Biochemist: The target is an HTH cro/C1-type domain-containing protein from Roseobacteraceae.

Target sequence: MDLLTKEKLARRHDDSVEACAIRLRAARLMTGLSQADAAAEAGASNTALNNAERARNYPQTKVMRWLYRAHRVDFNFLLAGEFSQLPADVQSAIFAILSDMNETPATDQKSN

Starting minibinder: MSELEELLIRLQELLEEARKNGDSDLVEFLAEAYDNLESLIESNGDASEYYVFVYKFLIAEAKEEMEEAEDE

The predicted pose of the binder on its target:
């Protein structure tokens, strides 16, 4: 996958709540966890995680901390779309998921 | 002083407050954020606006979480 495609998929440097929601959902899908299980592991509100993935608000610090510690996805990716710092295996998985999401109409694919 | 350097100072203050509160998970997170911001400043990171946003947001969210803990 070339750099320009990665920049578009990650919405690089787009700090909007909409772009953040897309990156957050991709990161959670990479973990294989439901919203409820991800929220439980992060010690965060399931409602707050669901709202963040629906672009109603930015993610809680607890969610971002958990993704960094357990899954090596940092806040620079989540909040600003920067991706060159991501480990190569994480980057590959996330861009595969982002590519699949981009081909699917914008709908709530998972809740909870 | 640059905007990123102001944010570094604010982040240090929050880190010290989190340590006083005994919130070890938040302390670890803020310490990493501090190190990342410091490295950005050293690399002559004239802030693109997205880095300013990133650290402003992290500071605001950590402050809100600590205020919720203090109310308990």
């Amino acid at each position: 996958m070339d750099l320009l495609t990665k920049e578009k998929l990650a919405r690089r440097h787009d700090d909007s709540v909409e772009a953040c929601a897309i990156r957050l959902r991709a990161a959670r899908l990479m973990t294989g966890l439901s919203q409820a299980d991800a929220a439980a592991e992060a010690g965060a509100s399931n409602t707050a995680l669901n709202n963040a993935e629906r672009a109603r608000n930015y993610p809680q610090t607890k969610v971002m901390r958990w993704l960094y510690r357990a899954h090596r996805v940092d806040f620079n990716f989540l909040l600003a779309g920067e991706f060159s710092q991501l480990p190569a295996d994480v980057q590959s998985a996330i861009f595969a998921i982002l590519s699949d999401m981009n081909e699917t109409p914008a709908t709530d694919q998972k809740s909870n | 002083m640059s905007e990123l350097e102001e944010l570094l100072i604010r982040l240090q203050e929050l880190l010290e407050e989190a340590r006083k509160n005994g919130d070890s998970d938040l302390v670890e997170f803020l310490a990493e954020a501090y190190d990342n911001l410091e490295s950005l400043i050293e690399s002559n990171g004239d802030a693109s606006e997205y880095y300013v946003f990133v650290y402003k947001f992290l500071i605001a969210e950590a402050k809100e979480e600590m205020e919720e803990a203090e109310d308990e």

Structural biologist: Every structure and outcome here comes from computation, with nothing measured in an assay.

Biochemist: The first round is F53->R, in the binder's third helix, where the phenylalanine rests against the target's D15 and Y58. I'm curious whether it leaves the target bound more firmly.

Structural biologist: No, about as firmly, the prediction says. Arginine forms a salt bridge with D15 but leaves Y58, and binder Y50 loses its hydrogen bond to target H13. Gains and losses may cancel. We keep the starting sequence as the working design.

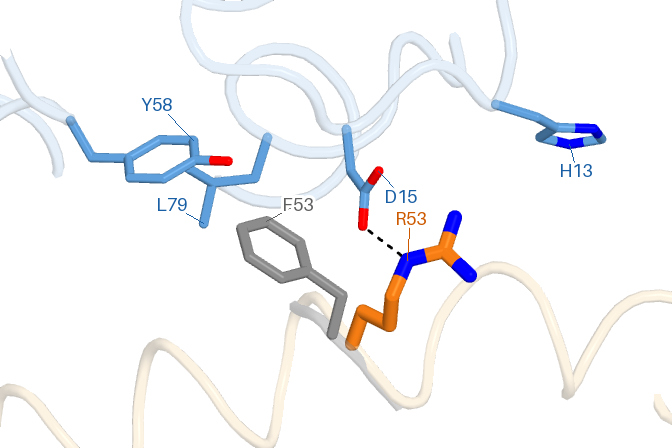
F53->R near target H13, D15, Y58 and L79, with the old side chain gray, the new one orange and target residues blue. Here and below, any dashes link polar atoms that lie close in one sampled model; the discussion ignores those that don't recur across predictions.

Biochemist: D25, in the second helix, makes a salt bridge with target R69. Briefly: D25->I and binding?

Structural biologist: No real effect is predicted. Isoleucine only grazes the target's R65 and R69, so that salt bridge seems dispensable, perhaps because water competes for such charges. D25 stays.

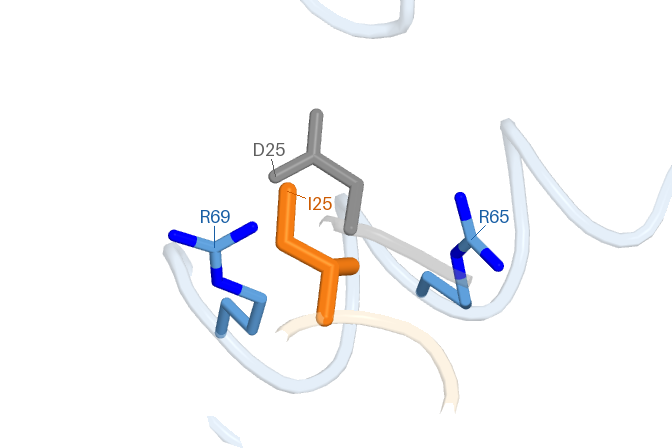
D25->I beside target R65 and R69.

Biochemist: A62, in the third helix, has no lasting contact with the target. Would A62->V be a step backward?

Structural biologist: No, more like standing still in the model. Valine just brushes target T61, probably burying too little surface to matter. We keep alanine.

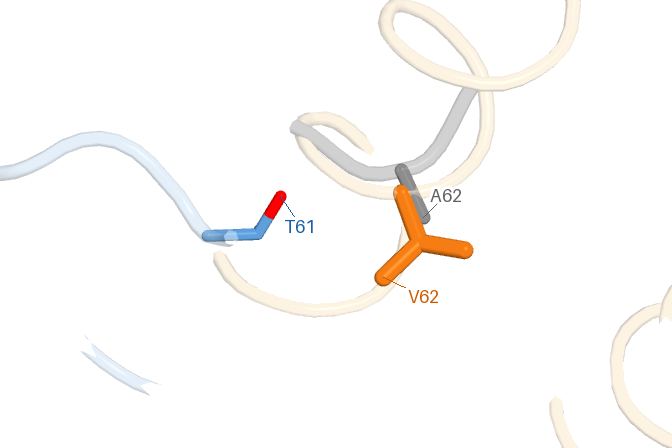
A62->V beside target T61.

Biochemist: Y55, on the same helix, lies against target F75. Does Y55->E improve complementarity?

Structural biologist: No, predicted binding worsens greatly, and Y55 stays. The binder can no longer be placed reliably, so I have no new contacts to describe. Plausibly, a carboxylate is a poor substitute for a ring beside that hydrophobic side chain.

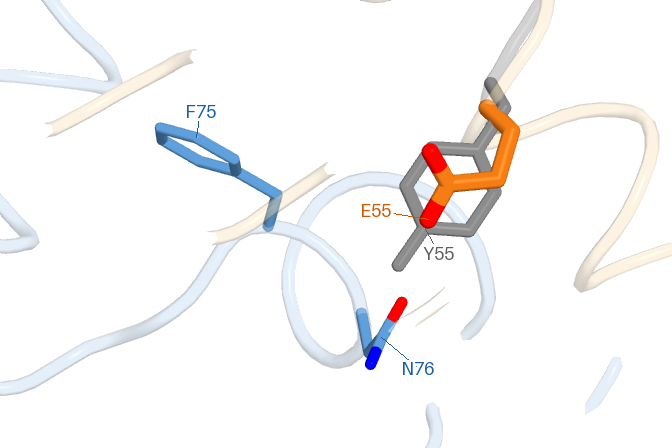
Y55->E near target F75 and N76.

Biochemist: E32, in the second helix, leans on target Y68 and hydrogen-bonds to it. Is the E32->R variant a stronger binder than the working design?

Structural biologist: No, it is predicted to be equivalent. Arginine keeps both interactions, which suggests that a long polar side chain of either charge can serve Y68. We keep E32.

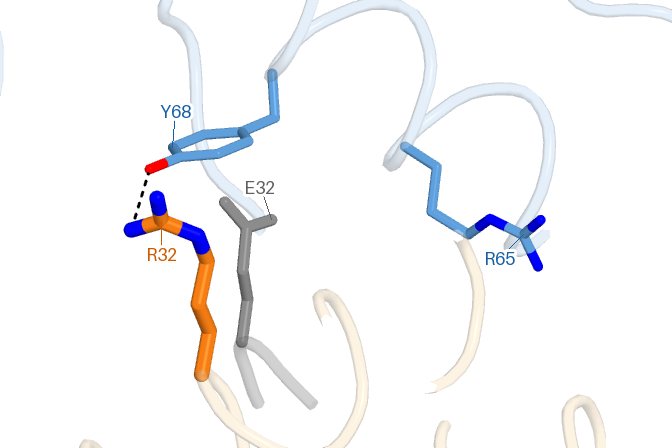
E32->R near target R65 and Y68.

Biochemist: Y50, early in the third helix, hydrogen-bonds to target H13 and touches both H13 and A80. Does Y50->A leave the target held more firmly?

Structural biologist: Yes, far more firmly by prediction, and it enters the working design. Alanine sits against the target's H13 and D15, while binder Y51 now meets H13 and hydrogen-bonds to it. Binder D25 also gains a backbone hydrogen bond with target R65. I infer that the bulky tyrosine keeps the binder from settling against the H13 loop.

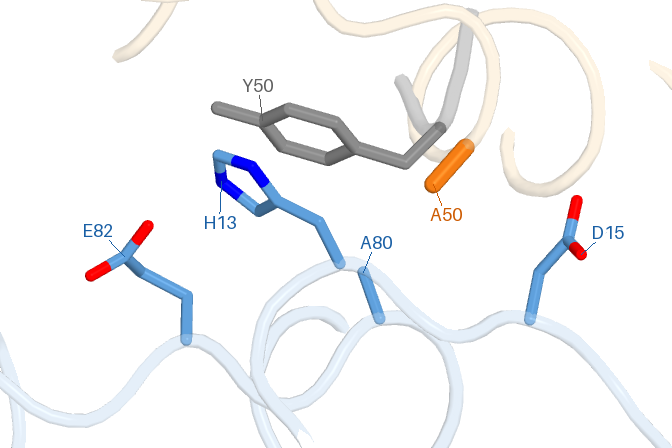
Y50->A among target H13, D15, A80 and E82.

Biochemist: Farther along that helix, E61 rests on target T61. In short, E61->T and binding?

Structural biologist: No appreciable effect in the model. Threonine maintains the contact, so neither the charge nor the length of glutamate appears essential. E61 stays.

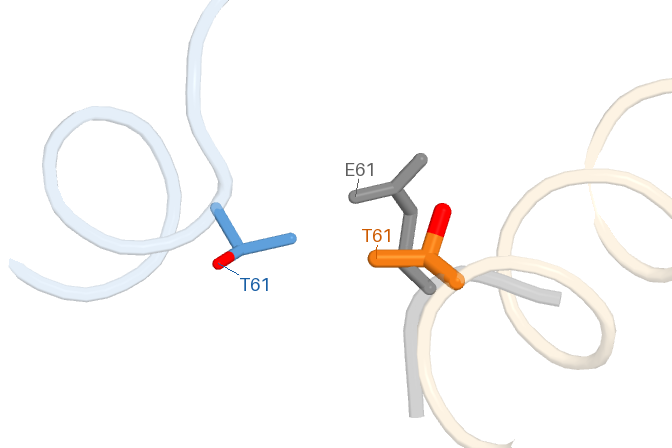
Binder E61->T beside target T61.

Biochemist: A turn later, binder E65 only skims target T61. Would E65->T set us back?

Structural biologist: No, predicted binding stands still. Threonine makes no persistent contact, and there was probably little to lose at this edge of the interface. We keep E65.

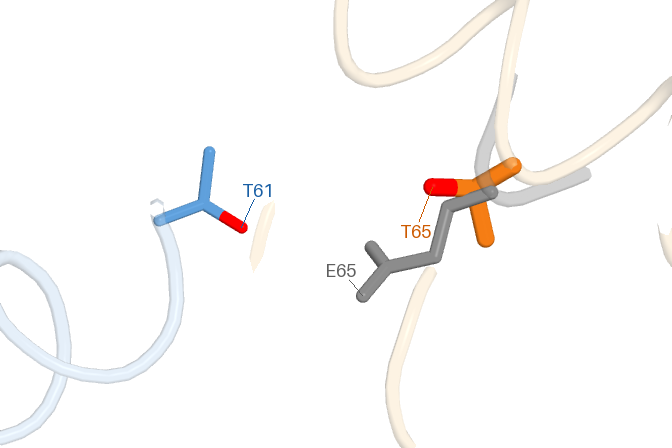
E65->T near target T61.

Biochemist: F29, in the second helix, nestles against the target's R65 and F75. Does F29->W improve the fit?

Structural biologist: No, computed binding worsens, so F29 stays. Tryptophan keeps both partners and reaches target M64, and binder V54 and Y55 come to touch F75. But binder Y51 loses its hydrogen bond to target H13, and Y55 loses one to target N76. The larger ring may shift the binder enough to cost more than it adds.

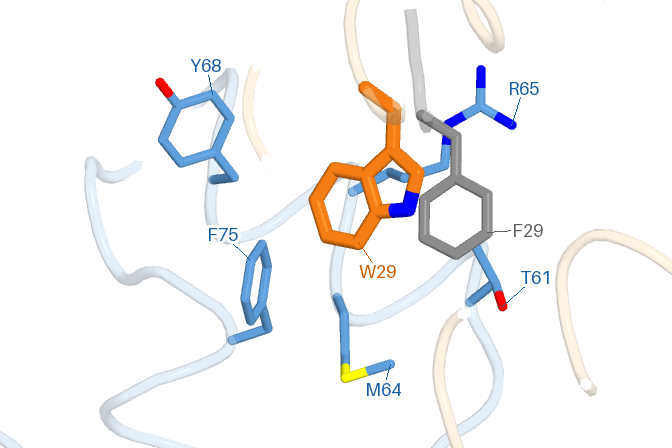
F29->W among target T61, M64, R65, Y68 and F75.

Biochemist: N36, on the same helix, lightly touches the target's Y68, D74, F75 and N76. Is N36->H a stronger binder?

Structural biologist: No, it is predicted to be weaker. Histidine hydrogen-bonds to Y68 and presses against Y68 and F75, though binder Y51 loses its bond to target H13. The local contacts look favorable and don't readily explain the decline. We keep asparagine.

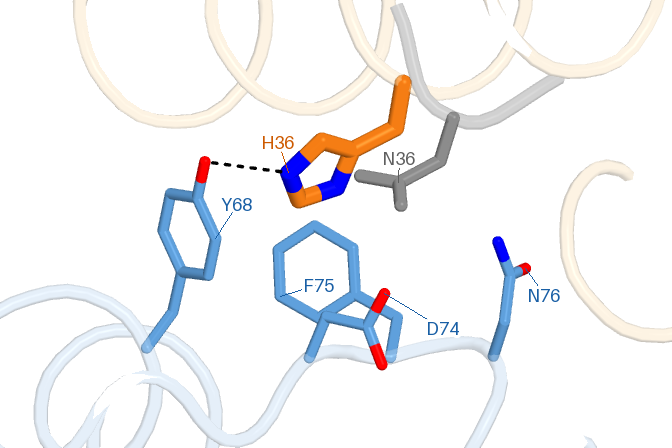
N36->H among target Y68, D74, F75 and N76.

Biochemist: Back to F53, still against the target's D15 and Y58. I'd like to know whether F53->Y tightens the hold.

Structural biologist: No, the predicted hold is much looser, and the mutation is dropped. No dependable binding arrangement emerges, so contacts can't tell us why. A hydroxyl on a rigid ring might be hard to accommodate where a flexible arginine fits, but that is conjecture.

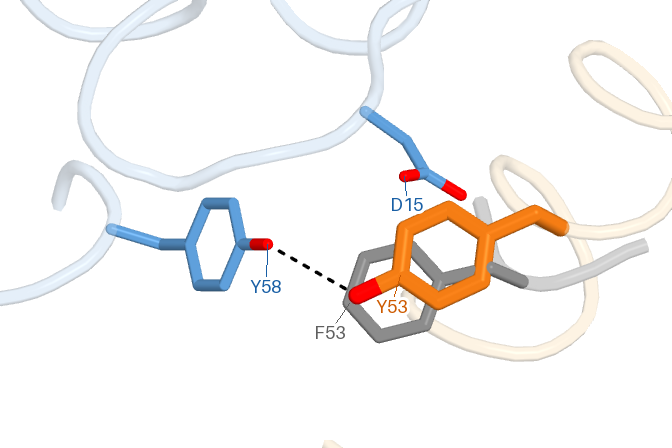
F53->Y near target D15 and Y58.

Biochemist: Next door, V54 sits against the target's L79 and A80. Briefly: V54->L and binding?

Structural biologist: It is predicted to impair binding severely. Leucine touches L79 and target F75 but leaves A80, and binder Y51 loses its hydrogen bond to target H13. The space seems sized for valine, with a longer side chain nudging the helix out of place. V54 stays.

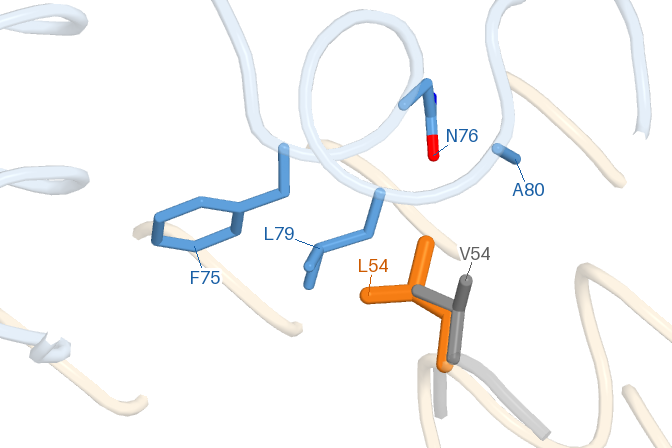
V54->L among target F75, N76, L79 and A80.

Biochemist: Returning to F29 and its contacts with target R65 and F75, would F29->D be a step backward?

Structural biologist: Yes, modelled binding worsens sharply, and we keep phenylalanine. Aspartate forms salt bridges with the target's R65 and R69 but abandons F75. Binder F57 also leaves target L79, and Y51 loses its bond to target H13. Charge pairing apparently cannot replace hydrophobic contact here. Together with tryptophan, this points to a need for a nonpolar side chain of about phenylalanine's size.

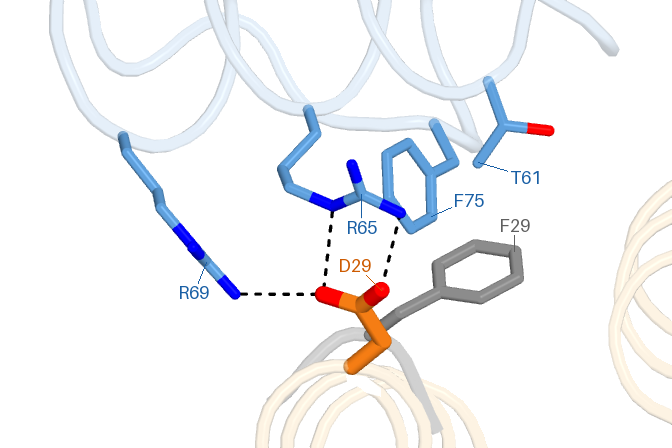
F29->D among target T61, R65, R69 and F75.

Biochemist: Y51, in the third helix, hydrogen-bonds to the target's H13 and E82, and lies against both as well as N76 and A80. Does Y51->F improve complementarity?

Structural biologist: Yes, predicted binding improves, and F51 joins A50 in the working design. The ring keeps the same neighbors without the hydrogen bonds, and binder N36 settles against target F75. Perhaps the hydroxyl's bonds never repay the cost of taking it out of water. It also suggests that losing the H13 bond does not by itself explain the earlier setbacks.

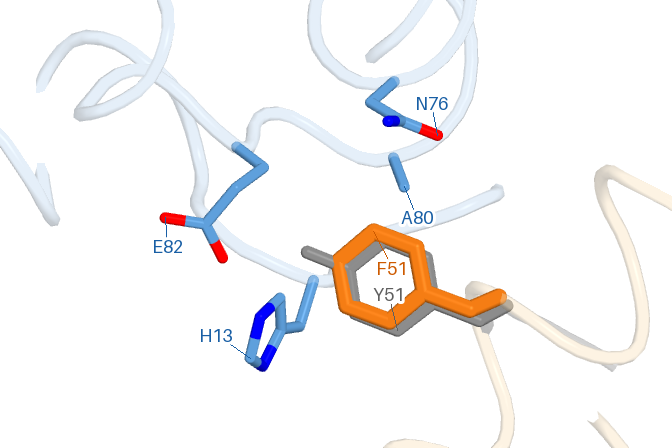
Y51->F among target H13, N76, A80 and E82.

Biochemist: Now F53->R again, with A50 and F51 in place and the phenylalanine still touching target D15 and Y58. Is this variant stronger than the working design?

Structural biologist: Yes, it is predicted to be stronger, and we carry it forward. Arginine again trades the ring's contacts for a salt bridge with D15. Binder E32 gains contact with target R69, while V54 and L58 lose contact with target A80 and F75, respectively. Since the same mutation is neutral in the starting design, the changes at 50 and 51 may seat the helix so that the bridge pays off. We can't say which matters more.

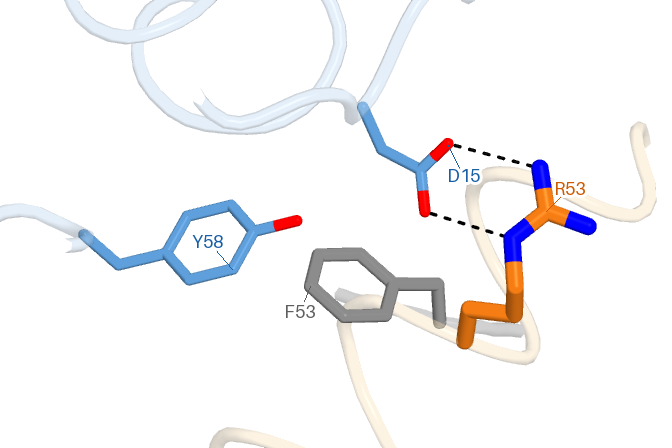
F53->R near target D15 and Y58.

Biochemist: V54 now rests on target L79. I wonder whether V54->T leaves the target more firmly bound.

Structural biologist: No, far less firmly in the prediction, so valine stays. Threonine still touches L79, but binder D25 loses a salt bridge with target R65, and binder S48 leaves target H13. Threonine has nearly valine's shape, so the likely cost is a hydroxyl in a hydrophobic spot. With the leucine result, both size and polarity seem to matter.

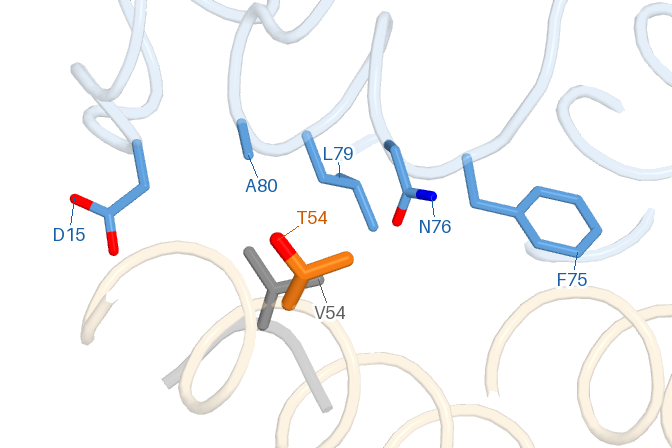
V54->T among target D15, F75, N76, L79 and A80.

Biochemist: D71, near the binder's C-terminus, makes no sustained contact with the target. D71->N and binding?

Structural biologist: Essentially unchanged, as computed. Asparagine makes no steady contact either, so this position probably lies too far away to matter. D71 stays.

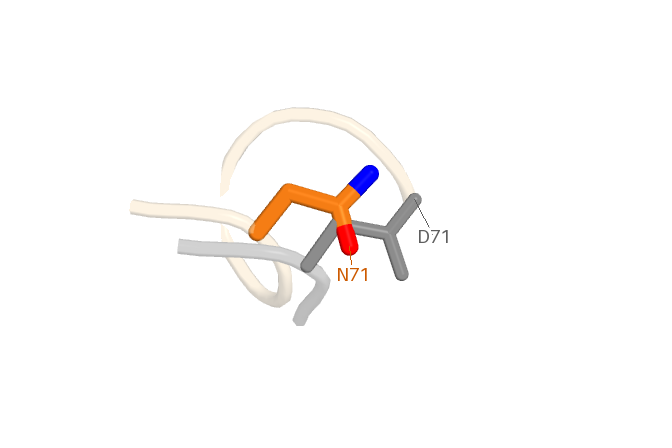
D71->N, with no target residue close enough to be drawn.

Biochemist: Which design comes out best overall?

Structural biologist: The one carrying Y50->A, Y51->F and F53->R. It is predicted to bind far better than the starting design, with a confidently modelled interface.

Final sequence: MSELEELLIRLQELLEEARKNGDSDLVEFLAEAYDNLESLIESNGDASEAFVRVYKFLIAEAKEEMEEAEDE

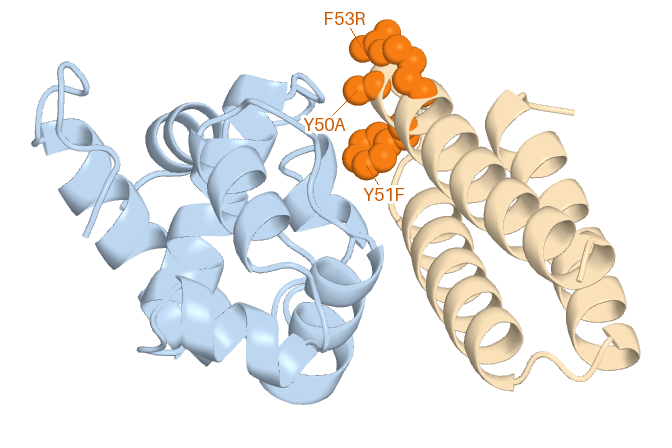
The whole final complex, with the target pale blue, the binder pale orange and side chains that differ from the start as orange spheres.

Biochemist: So what does this target want from a binder?

Structural biologist: The predictions favor well-fitted nonpolar side chains on the target's F75 and L79. That means phenylalanine at binder position 29, against F75, and valine at 54, against L79, where L58 also rests. They favor keeping Y55, which ends up hydrogen-bonded to target N76, and N36, which hydrogen-bonds to target Y68 and the backbone of F75.

Around the target's H13 and D15, they favor a small residue at binder position 50, a ring without a hydroxyl at 51 and, once those are present, arginine at 53 to pair with D15. Binder D25, E28 and E32 form salt bridges with target R65, although 25 and 32 tolerate substitution in the starting design, and 28 is untested. Binder positions 61, 62, 65 and 71 seem indifferent to the changes tried.

The predictions argue against extra bulk at binder positions 29, 36 and 54, acidic residues at 29 and 55, and a hydroxyl at 53 or 54. Throughout, a good fit appears to count for more than an added hydrogen bond or salt bridge alone.